A minibinder against a bacterial GatB/YqeY domain

The target is a bacterial GatB/YqeY domain-containing protein, and the sequence used here may be one domain of it.

Target sequence: MSLKSQLQSDLTEAMKARDEVKVATLRLLKAATMKFEVSGKEKVEATDDDVLKILKKEVKQRQDSIEQFEAGNRHDLAEIERKQLAVLEGYLPTQMNADELKAIVQAIITGTGTKSPSDMGKVMGLAMKKVAGQADGSMVREMVQKALTAL

The site is mostly helical. One part runs from the target's L28 through A31, M34, K35 and V38 into a loop at G40 to K43. The other includes S65, Q68 and F69, with E81 and Q84 further along the chain. All structures and outcomes here are predictions, with no binding measurements behind them.

The binder has 68 residues, forming two helices and a short C-terminal tail.

Starting design: SLEEAIAETVAAMRYLLKRDLAKARVAHDRRPDAGSEAAKRRLQRTLNRLRRDFPREVREFKRRARRP

The predicted pose of the binder on its target:
Amino acid sequence: MSLKSQLQSDLTEAMKARDEVKVATLRLLKAATMKFEVSGKEKVEATDDDVLKILKKEVKQRQDSIEQFEAGNRHDLAEIERKQLAVLEGYLPTQMNADELKAIVQAIITGTGTKSPSDMGKVMGLAMKKVAGQADGSMVREMVQKALTAL
Amino acid sequence: SLEEAIAETVAAMRYLLKRDLAKARVAHDRRPDAGSEAAKRRLQRTLNRLRRDFPREVREFKRRARRP
């Protein structure tokens, strides 16, 4: 089941449960996804990676709003944003720490028999697939570069 | 239906614009200057236009959503 379909299913269940905060939050995320799908020259179908990027953007937006409302002593508005943030965070994959990423990169290098920095593209491709959005792409690239240089 | 989803999407965009206006008002109250005033006024004008022209905005969004 796609992430987009899961979000629709969760919205339907939240409506049955009368979970007003989750309903409002998922409606906003669904709207952001639809806006993405129609924003370019041609309509597109959002992939799971697209939805994850949108989700991360929406999370960042709520974090920034909370900070700004708190700084302005608008704790009432910040609380609204916090409740929505908590719902969105439930959809984020657990982020990988540096030790976990290093282990993945080493396993790929060992498993492929990689011997040279010239294999950077191959190792990067496999590493990005393996982390599945649980690590920042620039962090993965840096880790791969370090590991290949140490050969 | 698709029409209901589009109307909800436009309504969601209006909600997010209200939040951005609230943020701009907070920023202006903390530091009243020409820049923060202009940002606040621009967001208010955009929100007023969306409210006034909601049926048109829904039709426009529907047209984009139905492109091949």

Its first helix reaches both parts of the site, while the end of the second helix and the tail lie by the target's V38 and the loop. Each variant makes one change to the best design so far and is compared with it.

The first variant, A65L near the end of the binder's second helix, leaves computed binding about the same. Leucine keeps alanine's backbone hydrogen bond to the target's K43 and adds packing against M34 and V38. Meanwhile, the binder's I6 loses contact with M34 and its F61 with K35, so the new packing may simply replace old packing. Alanine stays.

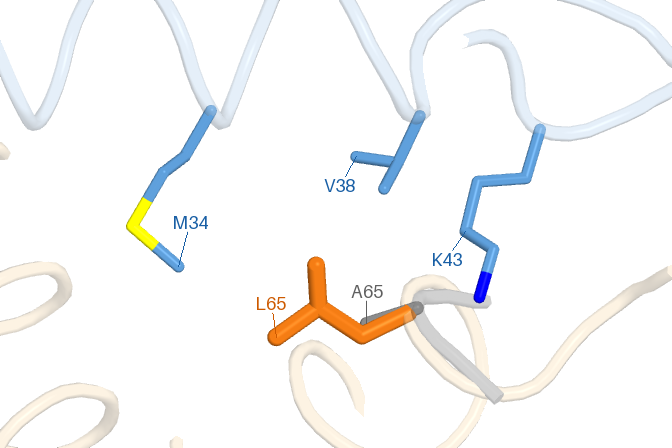
A65L beside the target's M34, V38 and K43, with the old side chain in gray, the new one in orange and target residues in blue. Dashes in these pictures mark polar contacts in a single prediction; the discussion ignores those that don't recur across predictions.

With R19L, in the first helix, the modelled interface deteriorates. Arginine lies against the target's F69 and forms a salt bridge with E81, although it is also near the positive R62. Leucine removes that like-charge pairing and still touches F69 and E81, but cannot form the bridge. The binder's I6 and T9 also leave the target's M34, though A5 moves onto it, and binder R64 leaves V38. The cost may therefore be spread across the interface. Arginine is retained.

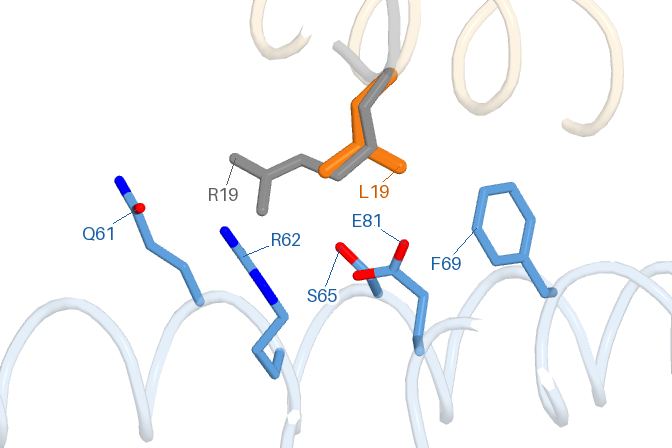
R19L with the target's Q61, R62, S65, F69 and E81.

P68H, at the binder's last residue, sends computed binding down. Proline only grazes the target's K43, and histidine finds no stable partner. Elsewhere, binder E8 gains a salt bridge to target K30 and binder Y15 a hydrogen bond to Q84, but I6 and T9 lose the target's M34, and F61 loses K35. The new polar contacts apparently do not make up for the lost packing, and the change is dropped.

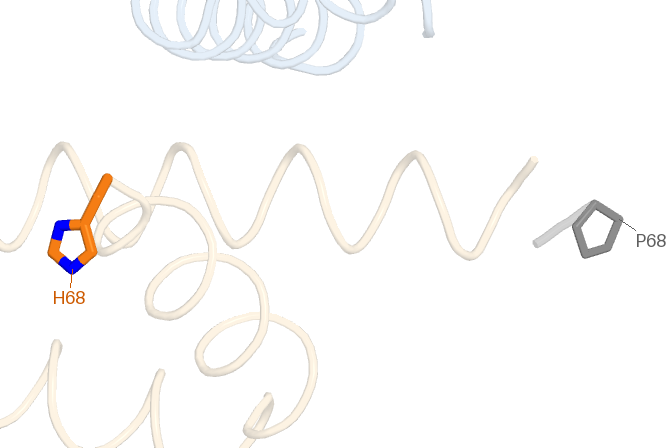
P68H, with the old binder laid onto the new pose and no target residue near enough to draw.

K23L, in the first helix, improves the modelled interface. Lysine lies against the target's S65, Q68 and F69, with a hydrogen bond to S65 and a backbone hydrogen bond involving Q68. Leucine gives up those bonds but packs against the same residues, and the binder's Y15 gains a hydrogen bond to the target's Q84. A nonpolar side chain is plausible beside an aromatic ring, though the contacts do not establish that as the cause. This becomes the best design so far.

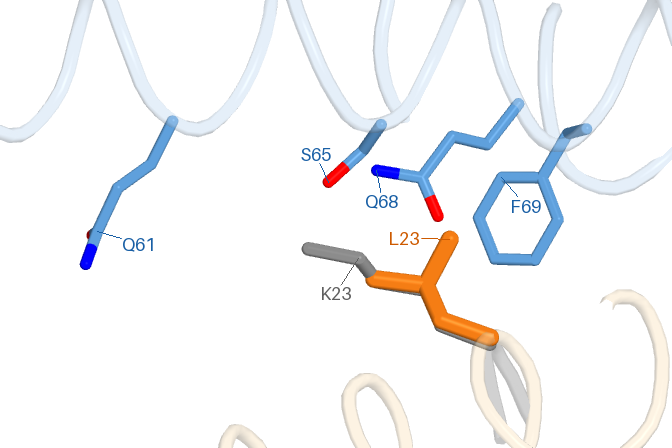
K23L among the target's Q61, S65, Q68 and F69.

Computed binding holds steady with L16H, also in the first helix. In the best design so far, this leucine only brushes the target's R62. Histidine makes similarly faint contact with L28, E58 and R62, while the neighbouring binder Y15 gains a hydrogen bond to the target's E81. Neither side chain engages the target firmly, and the change is not adopted.

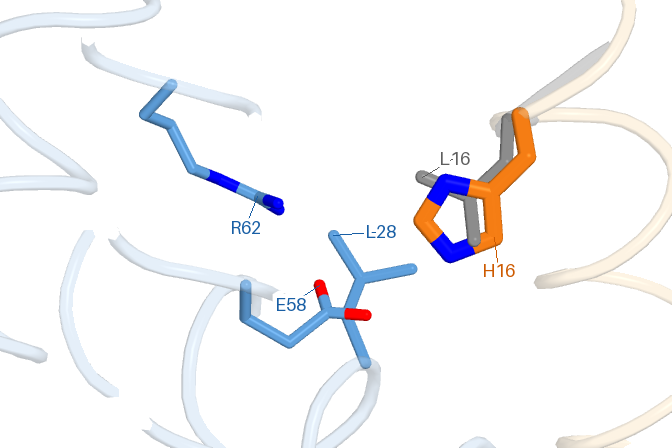
L16H near the target's L28, E58 and R62.

R64M, late in the second helix, makes no real difference to the modelled interface. Arginine donates hydrogen bonds to the backbone of the target's V38 and S39, whereas methionine packs against V38. Polar and nonpolar contact seem roughly interchangeable here, and arginine remains.

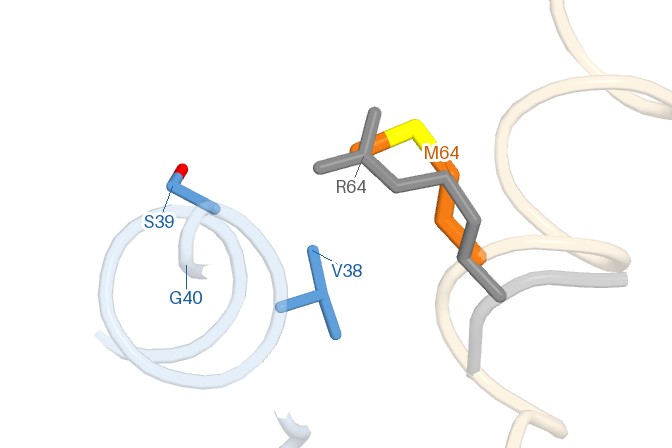
R64M beside the target's V38, S39 and G40.

With L16N, computed binding goes up sharply. The position itself offers little explanation, since leucine's faint contact with the target's R62 becomes an equally faint one between asparagine and L28. Further away, binder E8 forms a salt bridge with target K30, binder T9 packs against K35, and binder R19 loses its bridge to E81. Asparagine may let the helix settle differently on the target. Histidine gave no such gain, so polarity alone is unlikely to be the reason. L16N joins K23L in the best design so far.

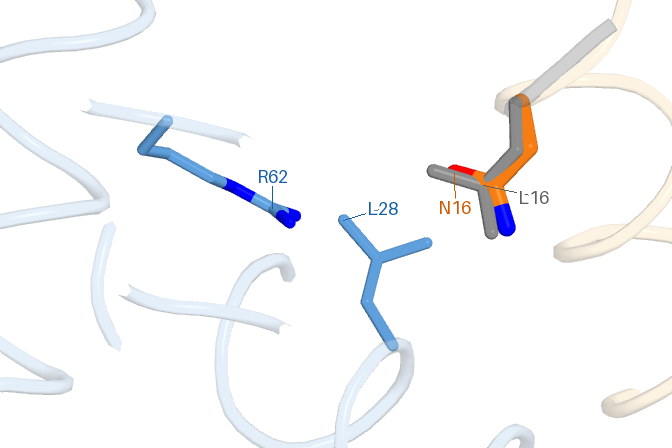
L16N with the target's L28 and R62.

T9D, early in the first helix, makes the modelled interface deteriorate severely. Threonine sits against the target's A31 and K35, while aspartate holds no lasting contact, despite the lysine's opposite charge. The binder's A5, M13 and R30 also come away from the target's M34, K35 and G72, respectively. Aspartate lacks threonine's methyl group and is costly to strip of water, which probably makes it a poor fit for this close packing. Threonine is kept.

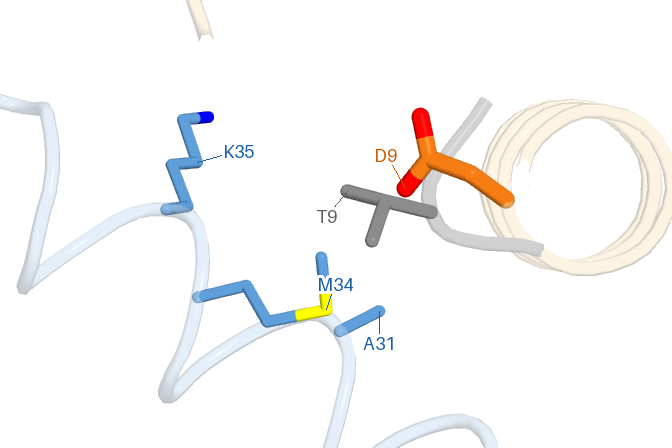
T9D facing the target's A31, M34 and K35.

Computed binding goes up with P55V, in the second helix. Neither proline nor valine makes steady contact with the target, so the contacts do not explain the gain. Proline lacks the backbone NH needed for helical hydrogen bonding, and replacing it may steady the helix that carries the binder's F61 and R64. The change is carried forward alongside K23L and L16N.

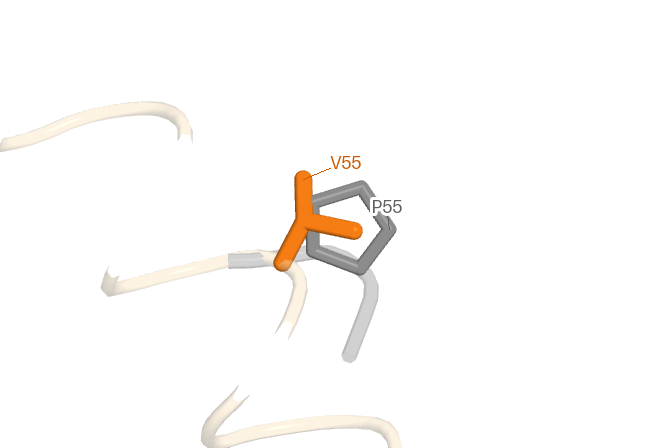
P55V, with no target residue close enough to be drawn.

For F61E, further along the second helix, computed binding goes down steeply. Phenylalanine covers the target's M34, K35 and V38, and glutamate keeps none of these contacts. The binder's T9 also loses A31 and K35, and its M13 loses K35, although R19 gains contact with the target's E81. The ring probably anchors both helices on a surface formed by methionine, valine and the hydrocarbon part of lysine, where a carboxylate is a poor substitute. Phenylalanine stays.

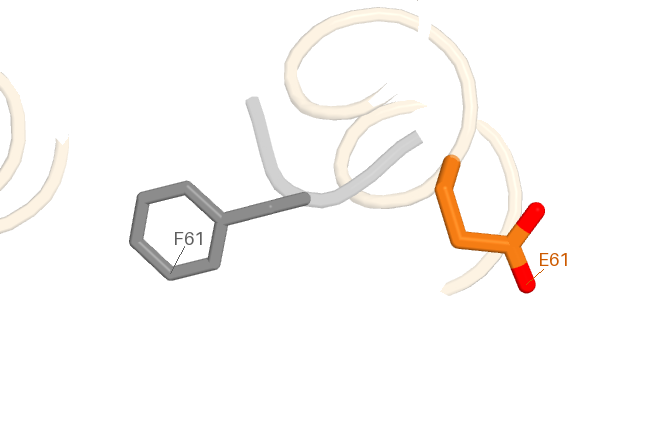
F61E, with the old binder laid onto the new pose and no target residue within drawing range.

A22S, in the first helix, leaves the modelled interface essentially unchanged. Both small side chains rest against the target's F69, and serine's hydroxyl adds no new interaction with the target. Alanine is retained.

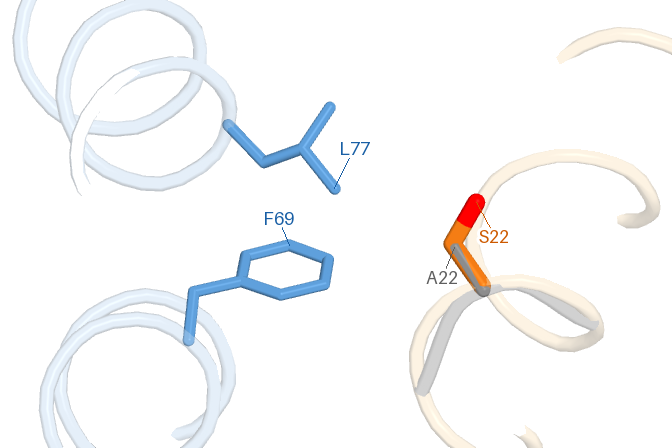
A22S next to the target's F69 and L77.

Computed binding stays level with R64H. The binder's arginine now packs against the target's V38 and S39 and hydrogen-bonds to the backbone of S39. The shorter histidine packs against V38 and bonds to that residue's backbone instead. As with methionine, contact with V38 survives, suggesting that this helix end accepts several chemistries. The change is not kept.

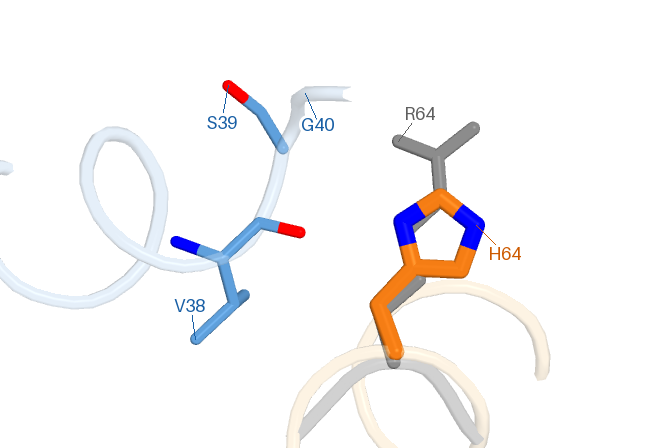
R64H beside the target's V38, S39 and G40.

L23K restores the binder's original lysine, and the modelled interface is about as good as before. The hydrogen bonds with the target's S65 and Q68 return, and packing against S65, Q68 and F69 continues. Leucine's earlier advantage thus does not reappear once N16 and V55 are in the binder, a sign that the value of a change can depend on the rest of the sequence. Leucine stays in place.

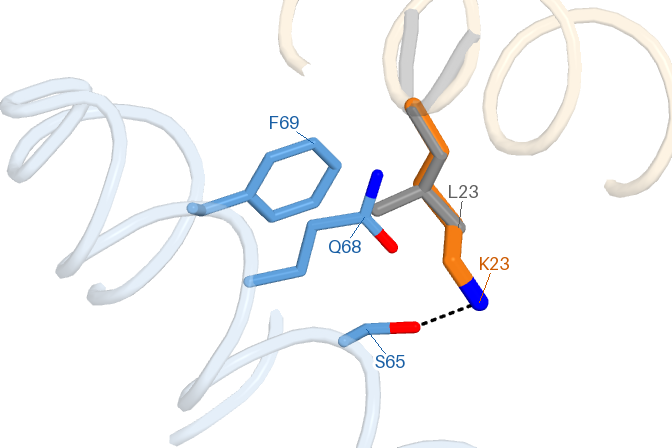
L23K among the target's S65, Q68 and F69.

With A22W, computed binding shows no clear movement. Tryptophan keeps alanine's contact with the target's F69 and extends to R74 and L77, while binder R19 picks up contact with E81. There is evidently room for a large ring, but covering more surface here brings no predicted benefit. Alanine remains.

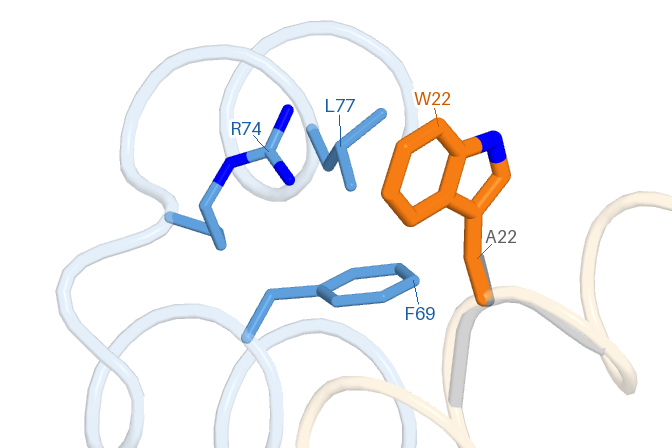
A22W against the target's F69, R74 and L77.

The modelled interface also holds its level with L23E. Glutamate loses leucine's contact with the target's Q68, still packs against S65 and F69, and hydrogen-bonds to S65. Further along the helix, binder V26 reaches the target's R74, and binder R30 bonds to the backbone of A71. Position 23 now tolerates positive, negative and nonpolar side chains, perhaps because each offers some hydrocarbon to F69. The best design so far keeps leucine.

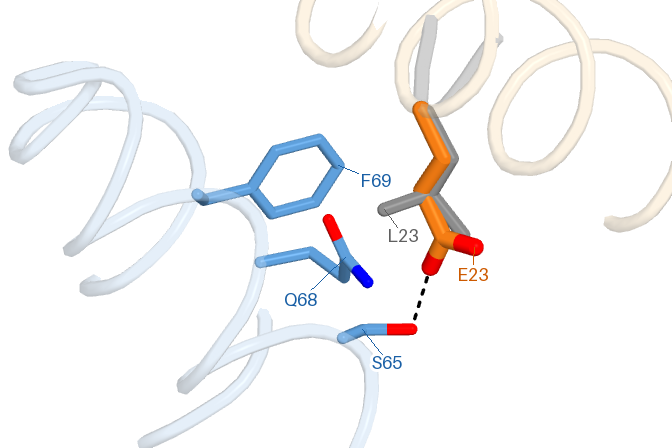
L23E among the target's S65, Q68 and F69.

I6L, near the binder's N-terminus, has no appreciable effect on computed binding. Either isomer only skims the target's M34, as fits a conservative swap at the margin of the interface. The binder's R67 loses contact with the target's E42 at no evident cost. Isoleucine is kept.

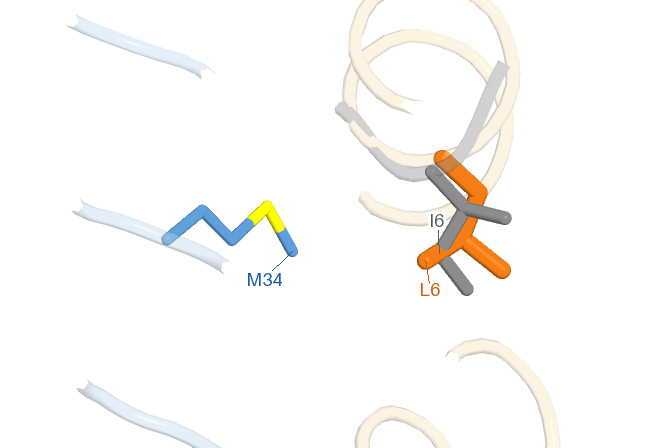
I6L near the target's M34.

After M13E, in the first helix, computed binding is much the same. Methionine packs against the target's K35, and glutamate preserves that packing while adding a salt bridge. The cost of partly removing the charges from water may cancel the benefit of pairing them. Unlike the acids at binder positions 9 and 61, this one stays in contact with the lysine. Methionine is retained.

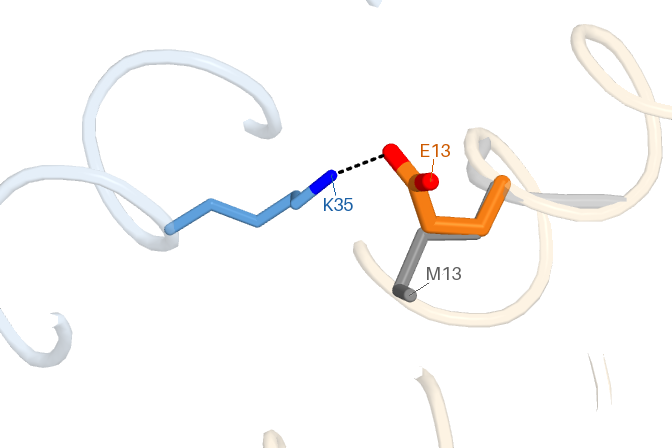
M13E beside the target's K35.

A65G leaves the modelled interface about where it was. Glycine keeps the backbone hydrogen bond to the target's K43, just as alanine and leucine do. This position seems to work through its main chain, which would explain why side-chain size matters so little. Alanine stays.

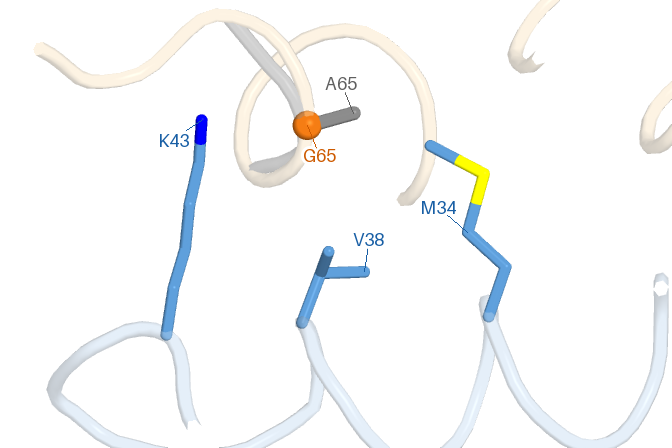
A65G with the target's M34, V38 and K43.

The best design overall carries L16N, K23L and P55V. Its computed binding is far above that of the starting design, and its interface is predicted with confidence.

Final design: SLEEAIAETVAAMRYNLKRDLALARVAHDRRPDAGSEAAKRRLQRTLNRLRRDFVREVREFKRRARRP

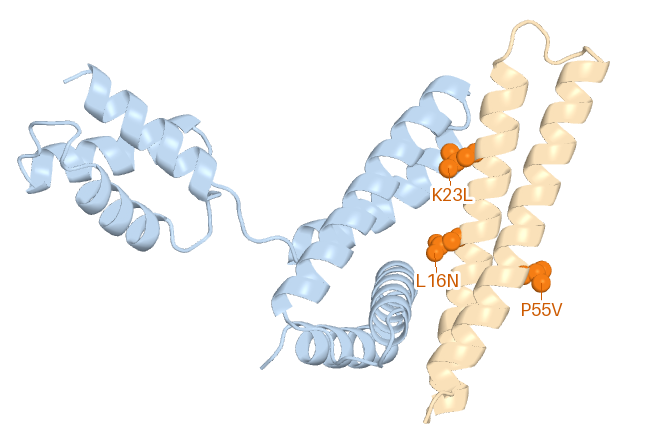
The final complex, with the target in pale blue, the binder in pale orange and the side chains that differ from the start as orange spheres.

The predictions favor, above all, close packing on the target's A31, M34, K35 and V38. The binder supplies it through a small uncharged side chain at position 9 and a large hydrophobic one at 61, here threonine and phenylalanine. Acidic residues are best avoided at both. Glutamate is tolerated beside the patch, at position 13, and the binder's E8 pairs with the target's K30.

Around the target's F69, the predictions prefer arginine to leucine at binder position 19, even though the final design lacks the bridge to E81. Positions 22 and 23 accept varied side chains that keep touching the ring. By the target's loop, binder positions 64 and 65 are also permissive, R67 supplies hydrogen bonds to the backbone, and proline is preferred to histidine at 68.

The predictions also favor asparagine at binder position 16 and valine over proline at 55, although these make little or no contact with the target. Extra bulk or an extra salt bridge does not by itself raise computed binding, and changes that loosen the packing around the target's M34 and K35 are the main thing to avoid.